The target is a bacterial oxidoreductase.

Target sequence: MDLPDIYEFHGDWTTYVEELYEIYLETIVNDKTLKFENLPIRTRFKPMTDGKGYGFWHIISDGEEEDERDIDFRRCERLPWVHYCIKNAKQPPAPISWWKNKRGSKTHIVILNEDNGFVIILEERKDYYLLKTAYVARSRRLKDLKKERDKYWGL

Starting antibody Fv, with the heavy (H:) and light (L:) chains each numbered sequentially and target residues left unprefixed: VH: QVQLPESGPRLVKPSETLSLTCSVSGEGASIINARLTWIRQHPGKGLEWIGNIYSVGLTKYSPSLKTRLTISIDTSKNQFYLRLNSATAADTAVYYCARSDYVLDEDGFLIALIAVWGQGTTVTVSS VL: DIVMTQSPLSLPVTPGEPASISCRSSQSLVYAGDKSYLDWYLQKPGQSPQLLIYLVSNRFSGVPDRFSGSGSGTYFTLKISRVEAEDVGVYYCMQDFVYPFTFGQGTKVEIK

Every structure and outcome here reflects a computer prediction of the interface, and none comes from a lab measurement.

Is H:V56T/L:Y31H a downgrade from the starting design? Yes, it is predicted to be. In CDR-H2, threonine adds a hydrogen bond to E22 but gives up valine's contact with Y7. In CDR-L1, histidine still lies against K32, P40 and R42 but misses tyrosine's hydrogen bond to the I41 backbone. Either loss could be responsible.

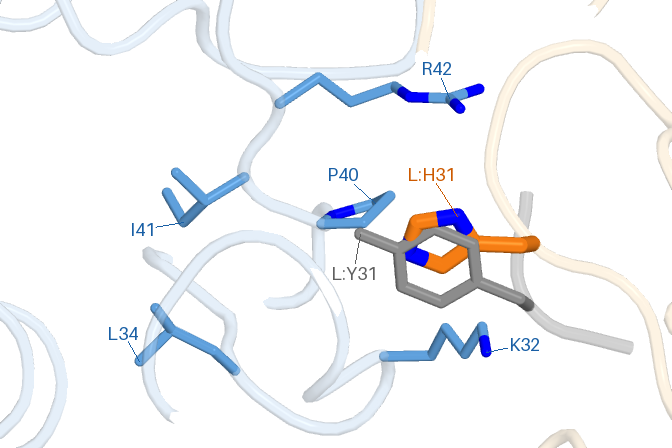
L:Y31H near K32, P40, I41 and R42, with the old side chain gray, the new one orange and target residues blue. In every panel, a dashed line is a polar contact in that particular model; a bond that most other predictions lack is treated as absent in the text.

Which is predicted to bind more tightly, H:F109G or the starting design? The starting design, by a wide margin. This CDR-H3 phenylalanine rests against R42 and Y128, whereas glycine only grazes F45. Removing the ring probably leaves that surface uncovered and loosens the loop, and H:Y102 also loses its hydrogen bond to N30.

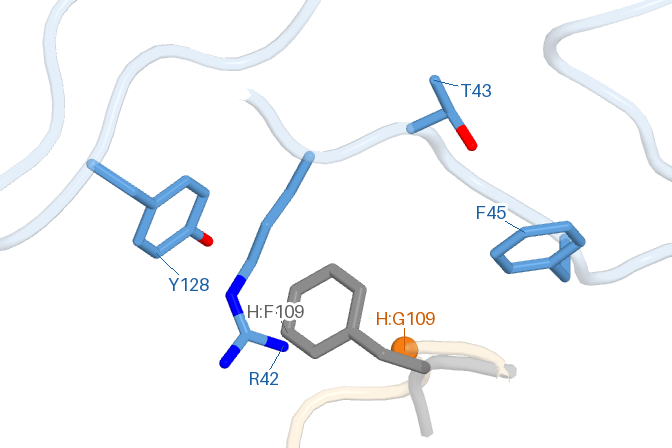
H:F109G with R42, T43, F45 and Y128.

Should we worry about H:R35H/H:L110H? Yes, predicted binding is far worse. H:R35 in CDR-H1 sits near the similarly charged K32, and H:L110 in CDR-H3 covers V29 and F45. With both replaced, no reliable binding pose emerges. Polar histidine may suit that greasy patch poorly, but the changes are not separated here.

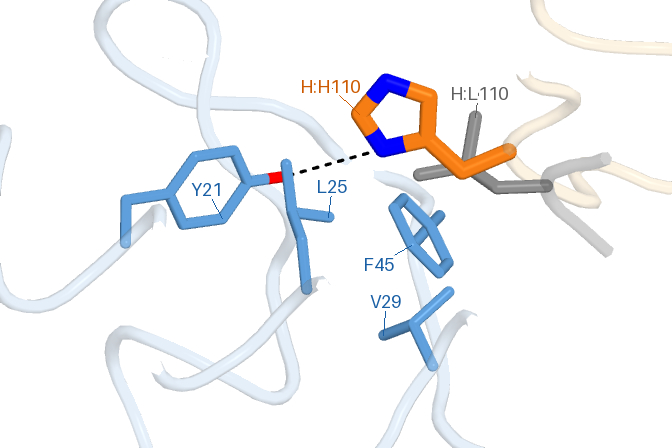
H:L110H with Y21, L25, V29 and F45.

Does H:Y54L/H:F109M help or harm? It harms predicted binding badly. H:Y54 in CDR-H2 lies along helix residues E22 and E26 and hydrogen bonds to E26 and N30, while H:F109 covers R42 and Y128. The flexible, nonpolar replacements supply neither rings nor side-chain hydrogen bonds of that kind, and the complex has no dependable pose to inspect.

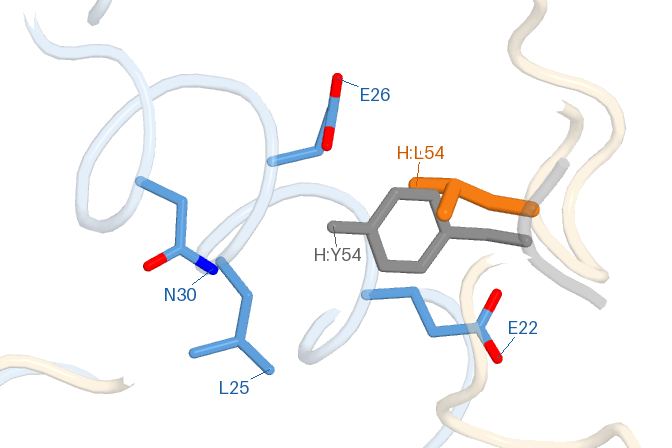
H:Y54L with E22, L25, E26 and N30.

Is L:F97L worth keeping? No, modelled binding declines. Both side chains touch K32 from CDR-L3, though a flat ring may support lysine's long chain better. Nearby, H:Y54 picks up L25 but loses its hydrogen bond to E26.

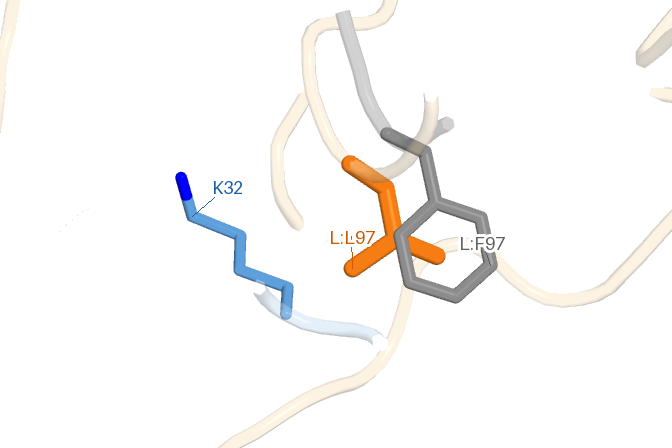
L:F97L beside K32.

Should H:A29G/L:A32V count as a step down? No, it is a predicted upgrade and becomes the best design so far. Position H:29 in CDR-H1 has no lasting target contact either way, and L:32 in CDR-L1 meets P40 before and after. Valine offers the proline more nonpolar surface, but the contacts do not reveal which change matters.

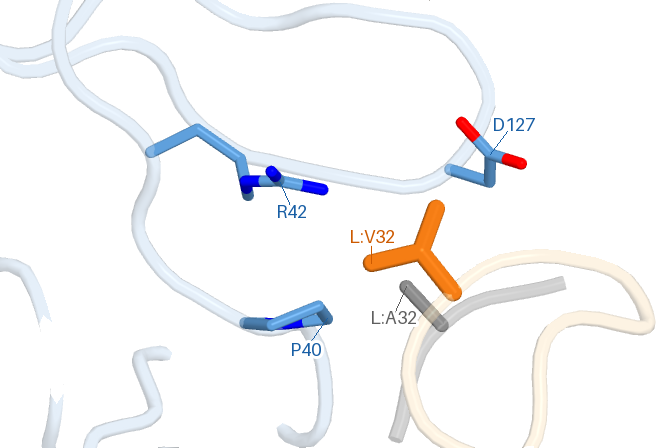
L:A32V with P40, R42 and D127.

Which is expected to hold the target more tightly, H:N33F or the best design so far? The best design so far, by a long way. This CDR-H1 asparagine hydrogen bonds to E18, nestles against Y21 and E22, and bonds to E22 through its backbone. Phenylalanine yields no trustworthy pose, perhaps because it is too bulky so close to the helix.

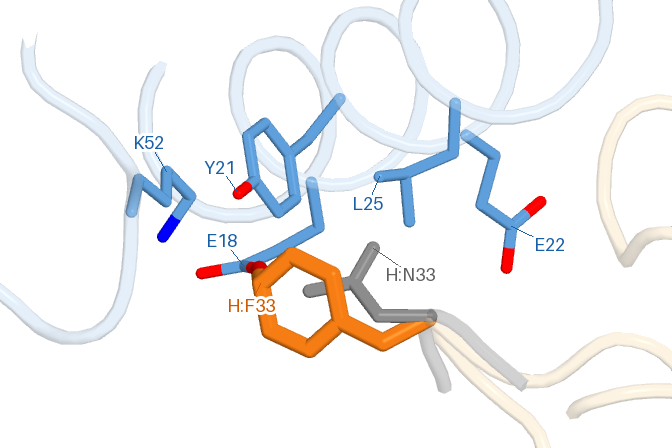
H:N33F with E18, Y21, E22 and L25.

Is H:Y102T/L:V98A cause for concern? Yes, computed binding falls sharply. H:Y102 reaches from CDR-H3 to touch L25 and hydrogen bond to N30, while L:V98 in CDR-L3 meets T33. Neither shorter replacement stays in touch with the target. The H:Y54 bond to E26 and the H:L110 contact with V29 also disappear, suggesting that the disruption spreads.

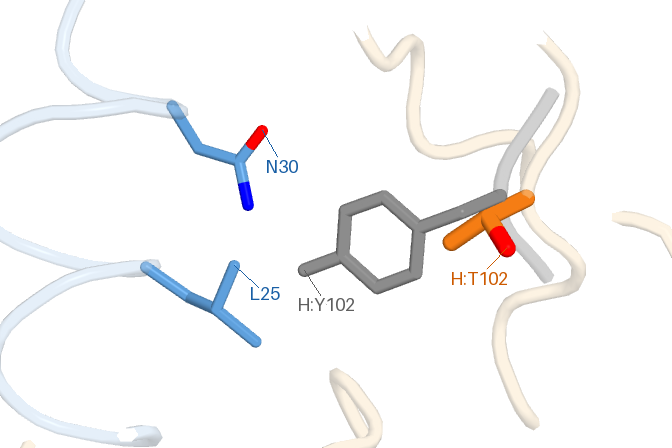
H:Y102T with L25 and N30.

Does H:R35S aid binding or hurt it? It hurts greatly in the prediction. Removing a positive charge beside K32 sounds helpful, yet no convincing pose remains. The contacts do not explain this. Arginine may support the surrounding loops, which would also fit the earlier histidine result.

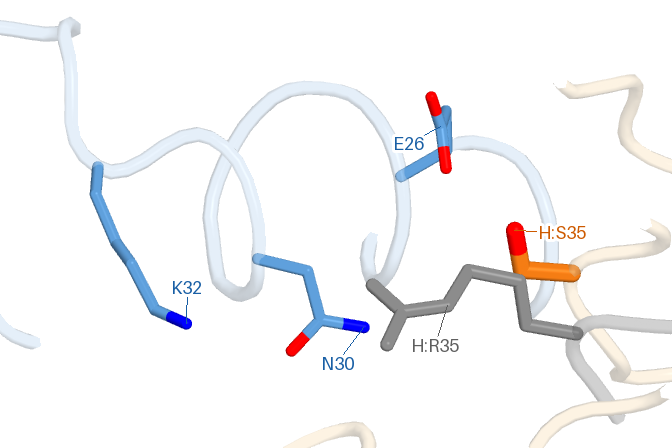
H:R35S with E26, N30 and K32.

Would H:A112I earn its place? Not especially, since predicted binding barely moves, and it is not carried forward. In CDR-H3, isoleucine settles against N30, which alanine only brushes. However, H:Y102 loses its bond to N30 and H:V56 loses some packing against E22, so gains and losses may cancel.

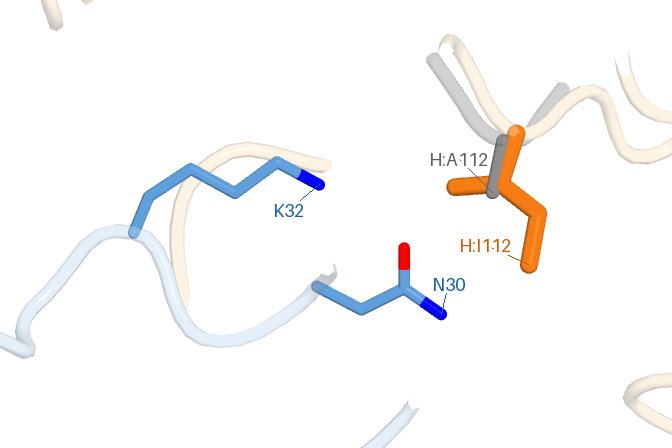
H:A112I with N30 and K32.

Is H:N33G/H:D107E a setback? No, it is a predicted improvement, and both changes join the best design so far. Glycine sheds asparagine's side-chain contacts but retains the backbone hydrogen bond to E22. Neither acid at H:107 in CDR-H3 holds a steady target contact in this comparison, while L:Y31 gains a bond to the L34 backbone. Credit cannot be assigned, but H:33 seems to tolerate losing its side chain far better than gaining a ring.

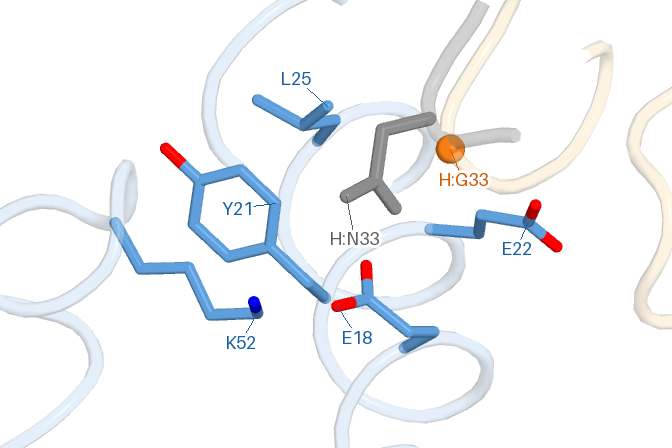
H:N33G with E18, Y21, E22 and L25.

Which has the stronger modelled binding, H:L104W/H:G108Y or the best design so far? The best design so far, and the gap is large. In CDR-H3, tryptophan keeps leucine's contact with F45 and adds M48. Tyrosine spreads over R42, T43, R44 and L130, where glycine merely skims F45. But H:Y54 and H:Y102 both lose their bonds to N30, and the salt bridge from H:D105 to R42 breaks. The added bulk may push the loop out of position.

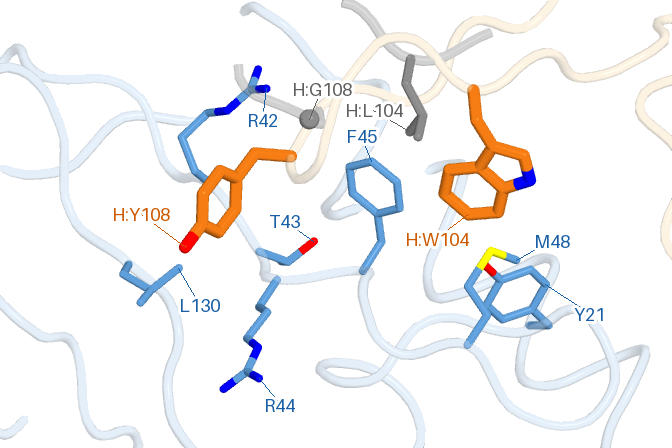
H:L104W/H:G108Y with R42, T43, R44, F45, M48 and L130.

Should H:V56K make us nervous? Yes, binding is predicted to worsen drastically. Valine fits among Y7, E19, E22 and I23, with its backbone bonded to E22. Lysine might seem a match for the glutamates, but it gives no reliable pose. This spot appears to prefer a compact, nonpolar side chain, consistent with the threonine variant.

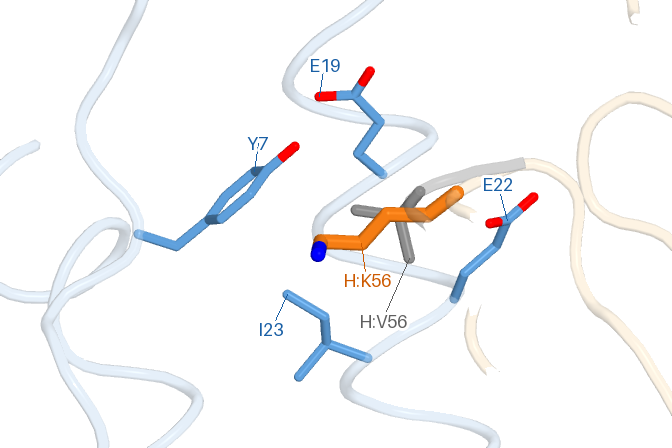
H:V56K with Y7, E19, E22 and I23.

Is H:Y54N/L:Y37S helpful or harmful? Neither, really, in the prediction, so the best design so far stands. Asparagine trades tyrosine's bonds to E26 and N30 for one to the E22 backbone. In CDR-L1, serine keeps contact with K32 and adds a hydrogen bond, while L:D96 gains a salt bridge to that lysine. These gains may offset both the missing rings and the loosened grip of H:I32 and H:V56 on the target.

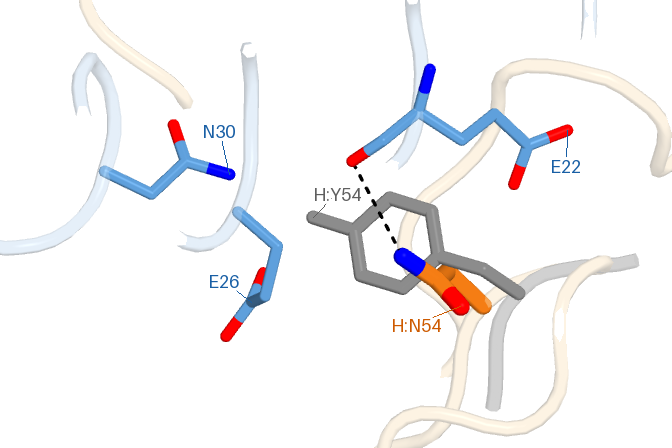
H:Y54N with E22, E26 and N30.

Is H:Y54F/L:V32W worth adopting? No, predicted binding drops steeply. Phenylalanine still lies along E22 and E26 but lacks the hydroxyl that bonds to E26 and N30. Tryptophan extends valine's contacts with P40 and R42 to Y128 and D127, bonding to the latter's backbone. Lost hydrogen bonding at H:54 would fit the leucine and asparagine results, though crowding by tryptophan could also be responsible.

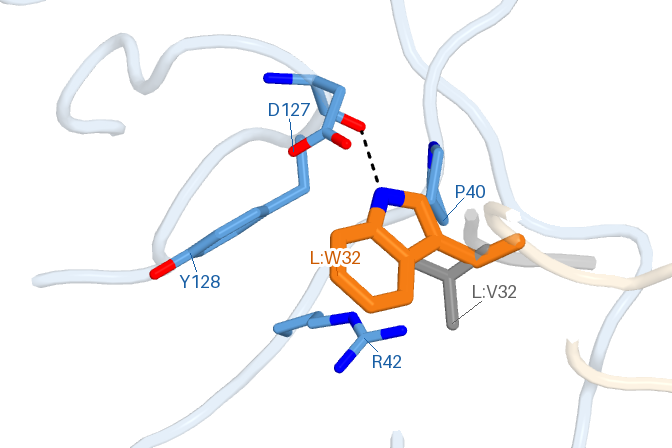
L:V32W with P40, R42, D127 and Y128.

Does L:Y37F amount to a downgrade? No, it is a predicted upgrade and is kept. Both rings lie against K32, so the hydroxyl looks dispensable. L:Y31 gains contact with R42 while releasing the L34 backbone, and L:V32 reaches D127. A small shift of CDR-L1 may explain the benefit.

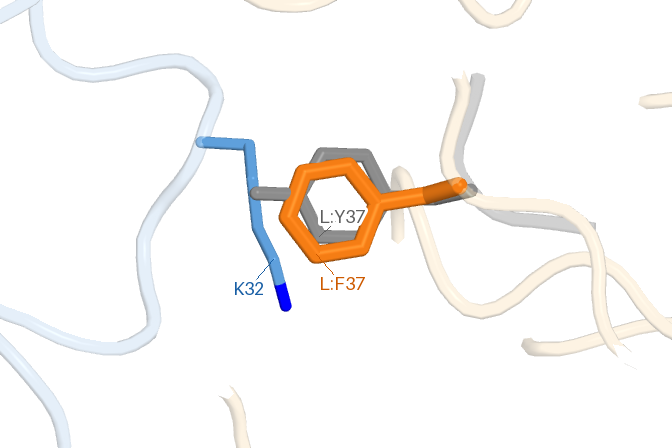
L:Y37F beside K32.

The overall best design carries H:A29G/H:N33G/H:D107E/L:A32V/L:Y37F. It is predicted to bind far better than the start, with a confidently modelled interface.

Its sequence: VH: QVQLPESGPRLVKPSETLSLTCSVSGEGGSIIGARLTWIRQHPGKGLEWIGNIYSVGLTKYSPSLKTRLTISIDTSKNQFYLRLNSATAADTAVYYCARSDYVLDEEGFLIALIAVWGQGTTVTVSS VL: DIVMTQSPLSLPVTPGEPASISCRSSQSLVYVGDKSFLDWYLQKPGQSPQLLIYLVSNRFSGVPDRFSGSGSGTYFTLKISRVEAEDVGVYYCMQDFVYPFTFGQGTKVEIK

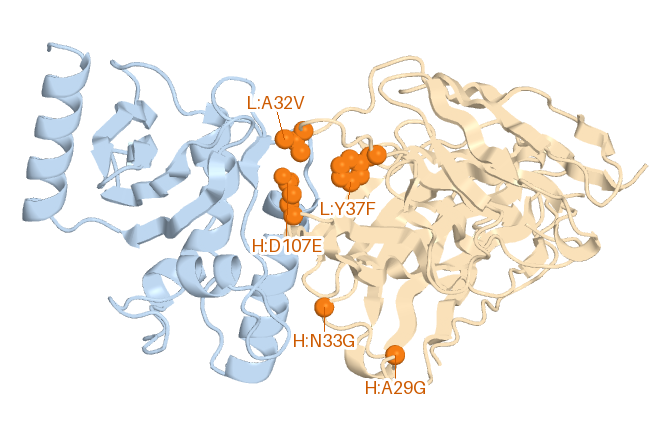
The final complex, with the target pale blue, the binder pale orange and side chains that differ from the start as orange spheres.

Along the target's helix, the predictions favor a close fit. E22 takes backbone hydrogen bonds from H:G33, H:S55 and H:V56, with a small residue at H:33 and compact valine at H:56. Tyrosines at H:54, H:102 and L:99 combine packing with hydrogen bonds to E26 or N30. H:54 seems to need a hydrogen-bonding side chain, although it is never changed alone.

Elsewhere, the predictions favor leucines at H:104 and H:110 against F45, and phenylalanine at H:109 over R42 and Y128. In the final model, H:D105 and H:E107 both form salt bridges with R42. Around K32, the preferred arrangement is phenylalanine at L:37 and L:97, with L:Y31 bonding to the I41 backbone and modestly sized L:V32 against P40. H:R35 is best retained despite its charge.

The predictions argue against a bulky ring at H:33, lysine at H:56 and stripping the ring from H:109. They also give little reason to add large aromatics just for extra contact, since those variants fare poorly when existing hydrogen bonds are lost as well.